The binder covered a largely helical surface of RNA polymerase sigma-70 factor, ECF subfamily, from Streptomycetaceae, where a cluster of leucines lies among charged and polar side chains. Nothing was measured at the bench: every structure and outcome described here was computed.

Target sequence: MNHGLRMQRSRPVGDAGSPAACTVPGRATAHVDDLLVQIAHGSRDALGELYDLLAPLLLELLRSRLPVGADARSALVDGFSRVWRQAPSYEPGPHGLDWVIDRVTGEVTEPER

Starting minibinder, 79 residues: MSEERFRRFSRRLARAFRRALGDDASPEDVERALEIFREYPEVAERMSPAILEGAALLVSKGDPPIFRHIVEAIHRSRQ

This is the structural model for those sequences.
Amino acid sequence: MNHGLRMQRSRPVGDAGSPAACTVPGRATAHVDDLLVQIAHGSRDALGELYDLLAPLLLELLRSRLPVGADARSALVDGFSRVWRQAPSYEPGPHGLDWVIDRVTGEVTEPER
Amino acid sequence: MSEERFRRFSRRLARAFRRALGDDASPEDVERALEIFREYPEVAERMSPAILEGAALLVSKGDPPIFRHIVEAIHRSRQ
Repeated sequence: MNHGLRMQRSRPVGDAGSPAACTVPGRATAHVDDLLVQIAHGSRDALGELYDLLAPLLLELLRSRLPVGADARSALVDGFSRVWRQAPSYEPGPHGLDWVIDRVTGEVTEPER
Repeated sequence: MSEERFRRFSRRLARAFRRALGDDASPEDVERALEIFREYPEVAERMSPAILEGAALLVSKGDPPIFRHIVEAIHRSRQ
């Protein structure tokens, strides 16, 4: 898993020269969505990249939602385990970030799904 | 937050960008992050150096709306 950070800086991901798809409301969502699709196909490197991208801020979010003294780091790890297991059920679209946030935080304080 | 404390924060943030991104650090991305932290100074004051490095990666690789969305969620969680 940790070798995901050693991927080349410029991946040959299709020809990104076609500009319209990457410009407007879903640029960051499209990147997270692309990682989720790769995770769904078993890419541990994509899981590591998603973790490196989001984990610091999601850890702060968990610390803000959990009771004082709760183990936010364990909750984060558990959340990404759910991301790994449930990514095959993810419907590709513009809401990949919200999907990840829900998996990481949705089961921590209340079973709101 | 006082103007002096915010200037110190802005230096810490710029440093975090350089640590996380090296030569790829962008003054424009630092400024975008500062605009958001200015709206939520209580969230800014809670950020450790390691978390600021993570924020730098998120701002650089994502759109500011994603960074803003998470910062706002942190703020709401403290209500």

Each variant was made from, and compared with, the parent sequence, meaning the best design up to that point. Target residues are identified as such; all other residues and positions belong to the binder.

## Variant 1: position 66

Swapping I to K at position 66, in helix 5, ranked worse than the starting design. I66 had rested against target A28 and L97, whereas the lysine variant could not be placed reliably on the target. A charged group was probably ill suited to these nonpolar neighbours.

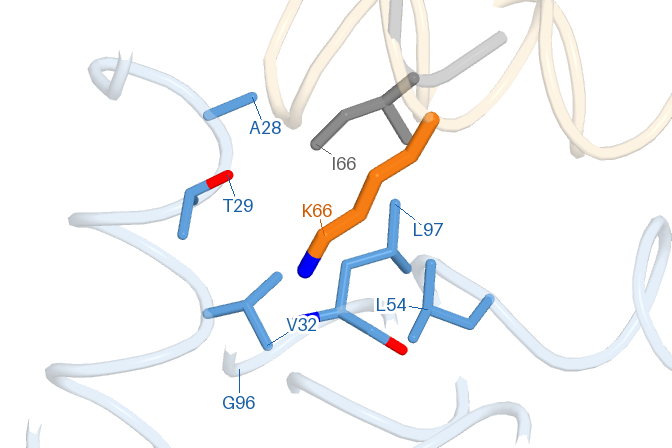
I to K at position 66, overlaid on the parent's pose near target A28 and L97, with the old side chain gray, the new one orange and target residues blue. Dashes in these pictures mark polar contacts in a single prediction; the text follows the consensus of the predictions, so the two can differ.

## Variant 2: positions 63, 70 and 74

Combining D to Y at position 63 with I to W at positions 70 and 74 was predicted to be deleterious. Loop residue D63 had only grazed target R27 and A28, while in helix 5, I70 had met target L57, and I74 target E60 and L61. No dependable complex emerged. Two tryptophans may have overfilled the interface, although no swap could be blamed individually.

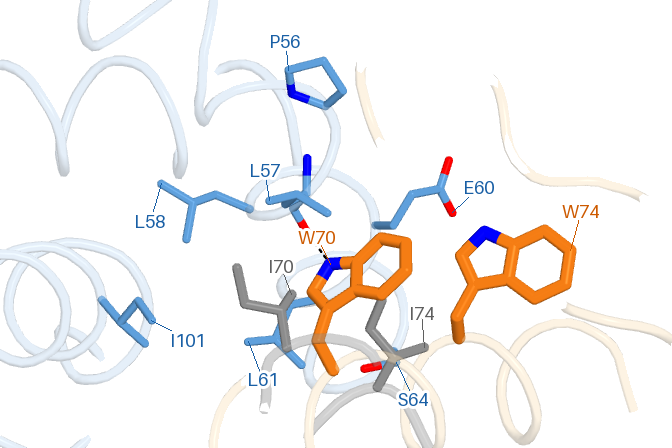
I to W at positions 70 and 74, with target L57, E60 and L61.

## Variant 3: position 77

S to R at position 77 ranked worse. The serine, in helix 5, had sat against target S64 and R65, and with arginine the binder's placement became uncertain. A long, positive side chain plausibly fitted poorly beside the target's own arginine.

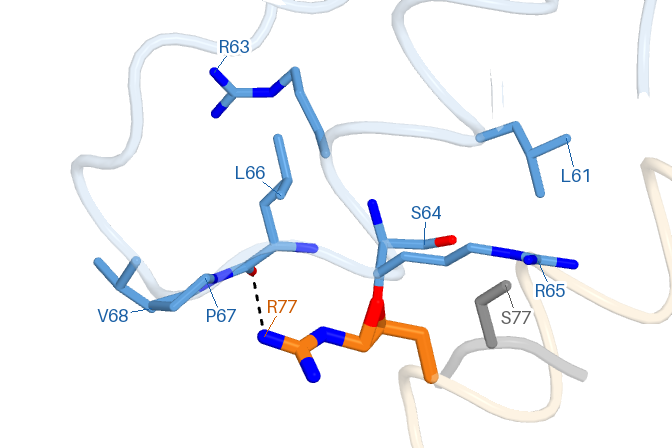
S to R at position 77, beside target S64 and R65.

## Variant 4: position 51

I to A at position 51, in helix 4, was predicted to strengthen binding. The isoleucine had pressed on target P56 and E60; alanine only brushed these and target L57, while binder F67 gained contact with that leucine. Trimming one side chain may have let another part of the binder settle closer. This variant became the parent sequence.

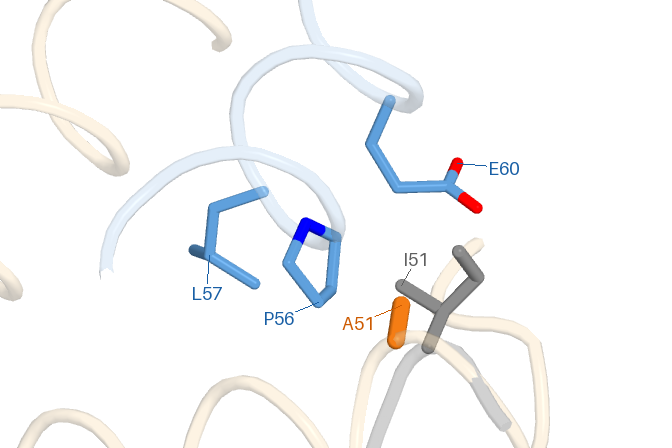
I to A at position 51, with target P56, L57 and E60.

## Variant 5: position 63

The swap of D to S at position 63 ranked better and was carried forward. Aspartate had skimmed target R27, A28 and H31, whereas serine lay against target A28. A smaller, uncharged residue may have eased the loop's approach in this sequence context.

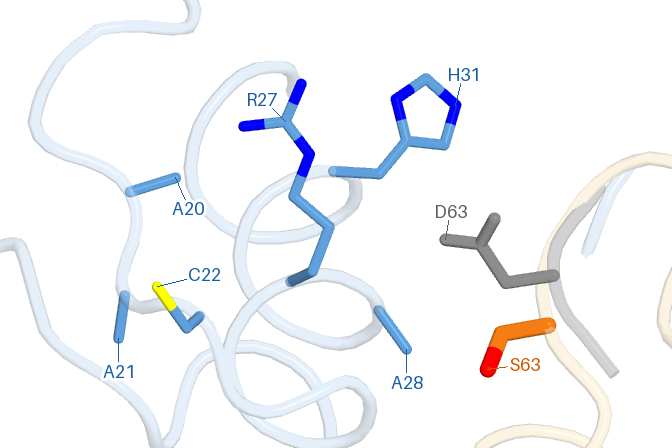
D to S at position 63, near target R27, A28 and H31.

## Variant 6: position 57

Changing L to R at position 57, in helix 4, was predicted to be beneficial, and the swap was kept. The leucine had made marginal contact with target D52, and the arginine found no consistent partner, though binder R78 now reached target S64. Despite the nearby acid, no salt bridge appeared, and the contacts did not clearly explain the gain.

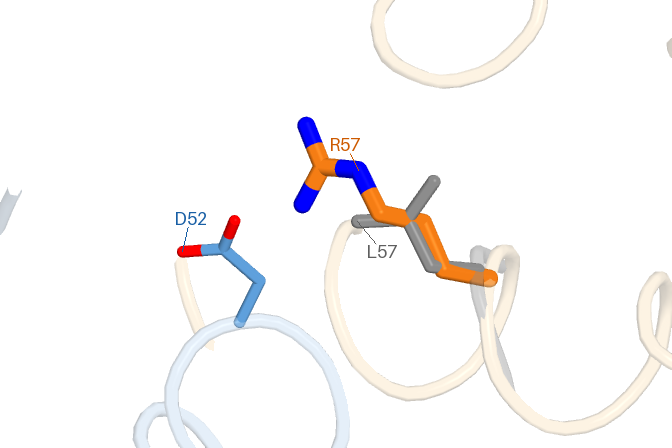
L to R at position 57, with target D52.

## Variant 7: position 70

I to V at position 70 was predicted to weaken binding. In the parent sequence, I70 reached both L57 and L58 of the target; valine, one carbon smaller, kept only the first. The extra reach into the leucine cluster appeared to matter.

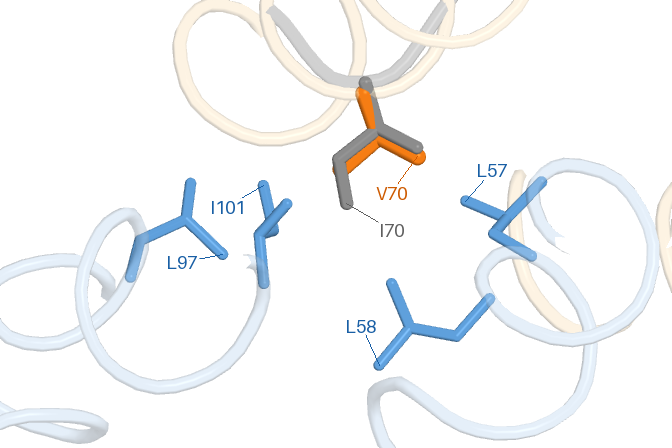
I to V at position 70, with the parent overlaid on the variant's pose beside target L57 and L58.

## Variant 8: positions 51, 52 and 77

A variant carrying A to Q at position 51, L to I at position 52 and S to R at position 77 ranked far worse. In the parent sequence, A51 now lay against target E60, L52 had no regular target contact, and S77 touched target S64 and hydrogen-bonded to target R65. The variant gave no trustworthy pose. Arginine 77 had already been unfavorable alone, and restoring bulk at position 51 may have added to the cost.

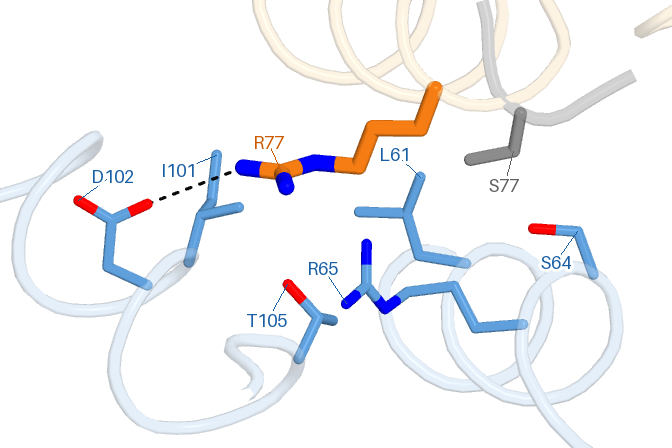
S to R at position 77, among target L61, S64 and R65.

## Variant 9: positions 69, 70 and 77

Together, H to I at position 69, I to L at position 70 and S to R at position 77 were predicted to be strongly deleterious. I69 preserved the histidine's contact with target L97 but not its hydrogen bond to target D98. R77 no longer engaged target R65, and R78 left target S64, although L70 added target I101. The lost polar interactions may have outweighed the added packing, but the three swaps in helix 5 could not be separated.

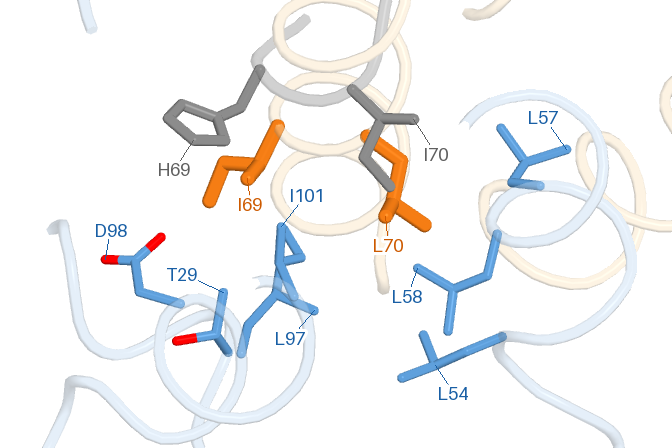
H to I at position 69 and I to L at position 70, with target L57, L97, D98 and I101.

## Variant 10: position 74

With I to Y at position 74, the design ranked far worse. Tyrosine retained target E60 and L61 and extended to target S64. Binder S77 traded its packing on that serine for a hydrogen bond, R78 lost touch with it, and F67 came away from target L57. The large ring seemed to be accommodated at its neighbours' expense.

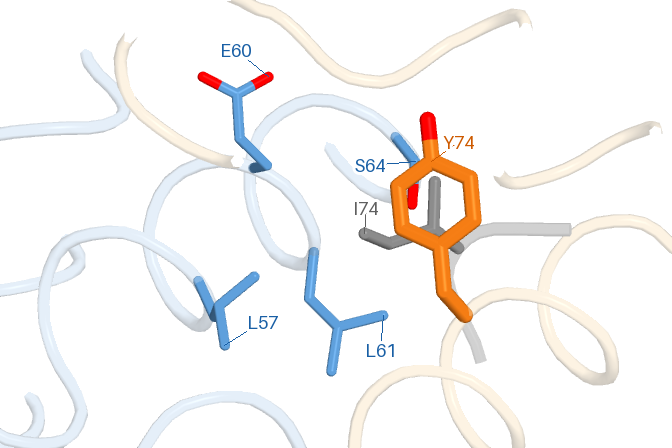
I to Y at position 74, with target E60, L61 and S64.

## Variant 11: positions 55, 66 and 74

A to L at position 55, I to R at position 66 and I to V at position 74 were jointly predicted to weaken binding greatly. A55 had just reached target L57, I66 had lain on target T29 and L97, and I74 on target E60 and L61. No convincing arrangement was found for the variant. The charge at position 66 recalled variant 1, though either other swap could have contributed.

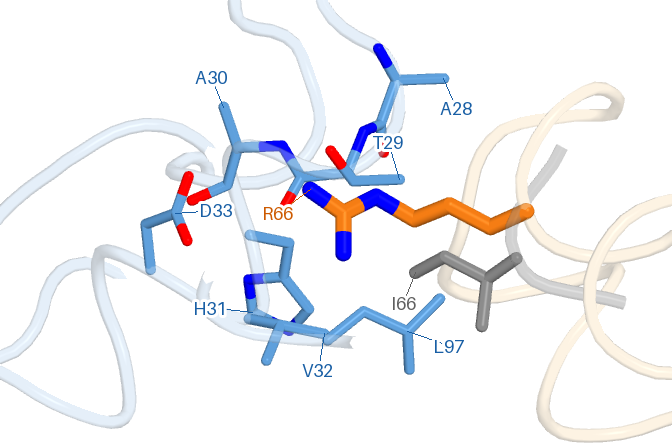
I to R at position 66, overlaid on the parent's pose near target T29 and L97.

## Variant 12: position 54

G to V at position 54, in helix 4, ranked far worse. Glycine had scarcely met target P56. Valine packed against target P56 and L57, and binder A50 also reached the proline, but A51 lost target E60, and both L58 and F67 lost target L57. The added side chain may have acted as a wedge where glycine allowed a close approach.

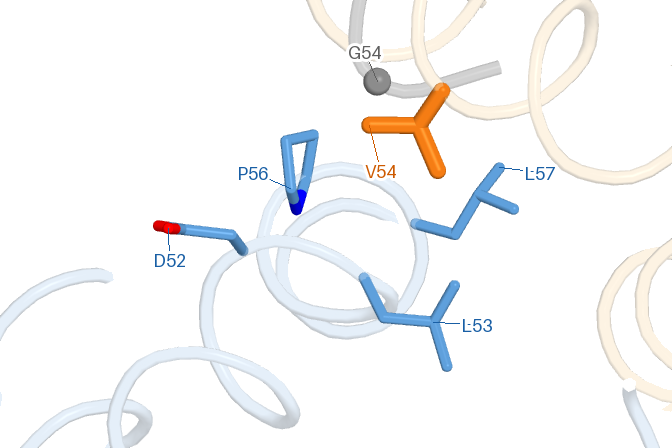
G to V at position 54, facing target P56 and L57.

## Variant 13: position 74

Swapping I to M at position 74 was predicted to be highly deleterious. Methionine kept target E60 and L61 and added target L57, so the contacts did not account for the drop. Possibly the compact, branched isoleucine fitted better than a flexible chain.

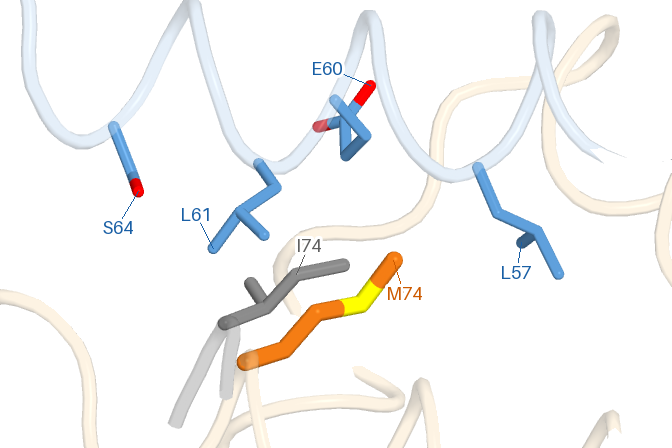
I to M at position 74, with target L57, E60 and L61.

## Variant 14: positions 46, 63 and 67

The combination of R to S at position 46, S to D at position 63 and F to L at position 67 ranked better and became the parent sequence. Position 46, in helix 3, only grazed target E60 before and after. Position 63 exchanged a faint contact with target A28 for one with target H31, and L67 lay on target L57 as phenylalanine had. S77 gained a hydrogen bond to target S64, which R78 ceased to touch. No swap could be credited alone, but the return of aspartate suggested that serine 63 was dispensable.

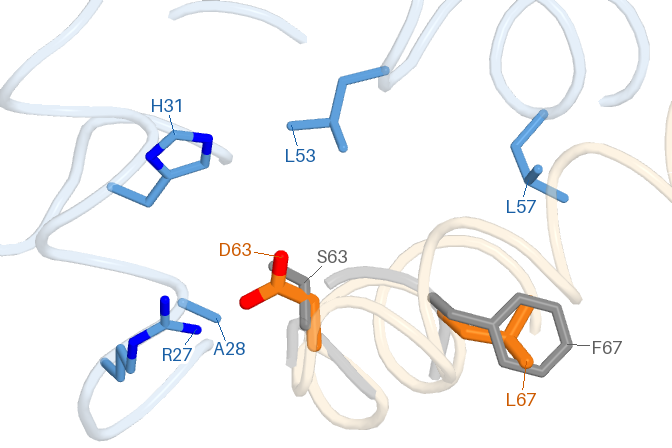
S to D at position 63 and F to L at position 67, with target A28, H31 and L57.

## Variant 15: position 77

Made in the new parent sequence, S to R at position 77 ranked far worse. Arginine touched target S64 and R65 but lacked the serine's hydrogen bond to the former, and binder M47 lost target E60. Every variant with this swap had ranked below its parent, consistent with a site suited to a small polar residue.

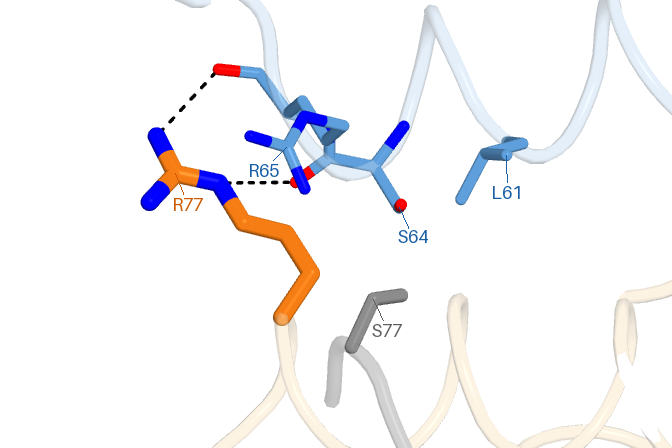
S to R at position 77, with target L61, S64 and R65.

## Variant 16: positions 65, 66 and 69

P to G at position 65, I to E at position 66 and H to E at position 69 were together predicted to weaken binding sharply. Glycine lost the proline's slight contact with target V24. Both glutamates lay at target A28 instead of target L97, and E69 hydrogen-bonded to target A28 and T29, replacing the histidine's bond to target D98. The binder shifted, taking L58 and L67 off target L57 and breaking the bond from S77 to target S64. Acidic side chains were probably a poor match for a leucine next to an aspartate.

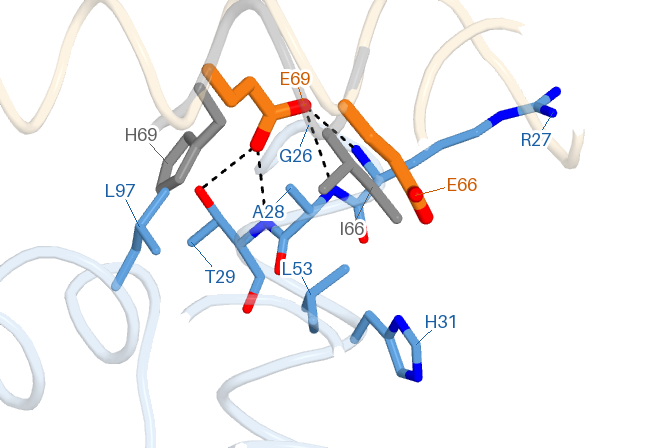
I to E at position 66 and H to E at position 69, with the parent overlaid on the variant's pose near target A28, T29 and L97.

## Variant 17: position 73

A to L at position 73, in helix 5, was predicted to be neutral and was not retained. Leucine kept the alanine's contact with target L61 and added target I101. There appeared to be room here, but no reward for filling it.

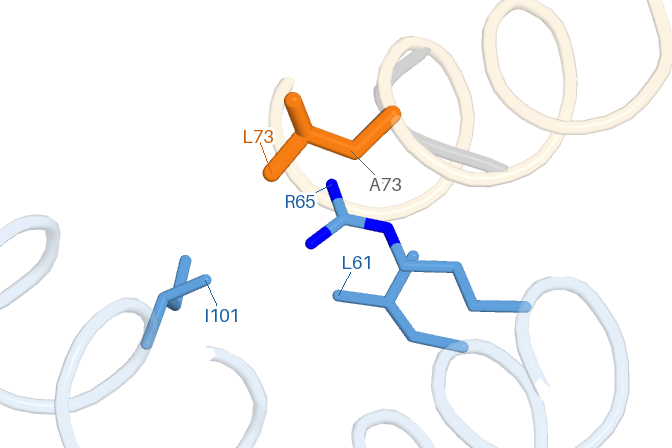
A to L at position 73, with the parent overlaid on the variant's pose beside target L61 and I101.

## Variant 18: position 58

Changing L to Y at position 58, in helix 4, ranked far worse. Leucine had covered target L53 and L57. Tyrosine kept both, hydrogen-bonded to the backbone of target L53 and L54, and, along with binder I66, gained packing on target L54. These gains left the outcome unexplained, although fitting a larger, hydroxyl-bearing ring among leucines may have carried a cost.

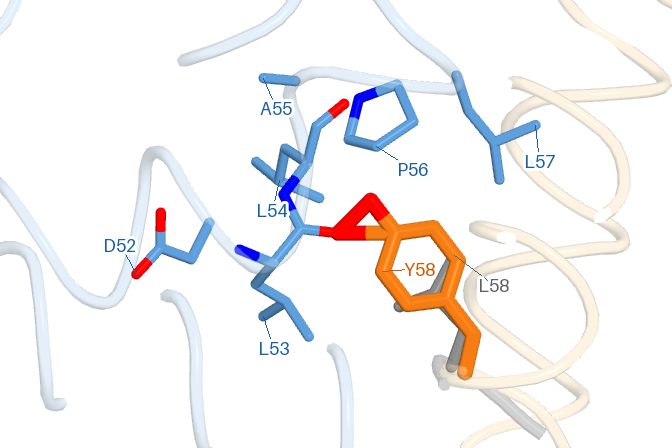
L to Y at position 58, with target L53, L54 and L57.

## Variant 19: positions 54, 58 and 74

G to F at position 54, L to W at position 58 and I to V at position 74 were predicted, as a set, to be strongly deleterious. G54 had lightly touched target P56 and L57, L58 had rested on target L53 and L57, and I74 on target E60 and L61. The variant could not be positioned with confidence. Crowding along helix 4 was a plausible cause, since enlarging position 54 or 58 alone had also been unfavorable.

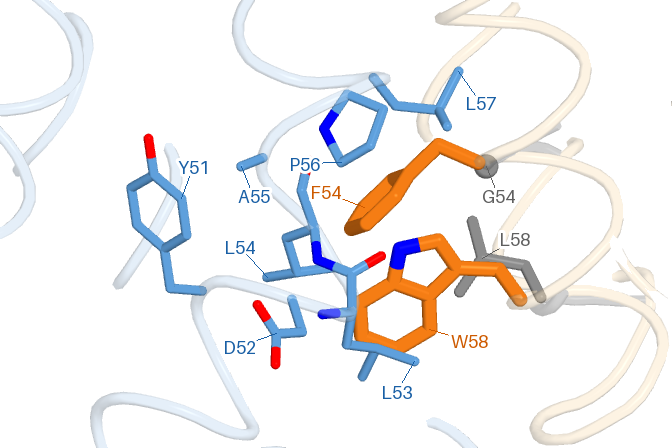
G to F at position 54 and L to W at position 58, overlaid on the parent's pose near target L53, P56 and L57.

## The resulting design and the target's preferences

Variant 14 was the best overall, ranking far better than the start, with a confidently predicted interface. It carried R to S at position 46, I to A at position 51, L to R at position 57 and F to L at position 67; position 63 had returned to aspartate.

Final sequence: MSEERFRRFSRRLARAFRRALGDDASPEDVERALEIFREYPEVAESMSPAALEGAARLVSKGDPPILRHIVEAIHRSRQ

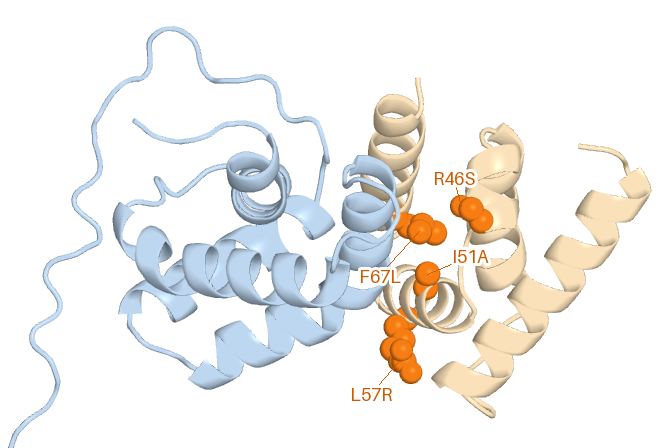
The whole final complex, with the target pale blue, the binder pale orange and side chains that differ from the start as orange spheres.

The predictions favored medium-sized aliphatic side chains over the target's leucines: L58 on target L53 and L57, L67 and I70 on target L57, I74 on target L61 and E60, and I66 on target L97. K61 and A73 extended the packing to target L53 and L61, respectively. Around this core, hydrogen bonds joined S48 to target E60, H69 to target D98 and S77 to target S64. Where helix 4 passed target P56 and E60, the small residues A51 and G54 were preferred.

The same predictions argued against charge at position 66, arginine at 77, added bulk at 54, aromatic rings at 58 or 74, and even the conservative valine at 70 or methionine at 74. Position 73 tolerated leucine without benefit. Larger side chains often touched more of the target yet ranked worse, so the favored binder was one whose side chains fitted closely without displacing their neighbours.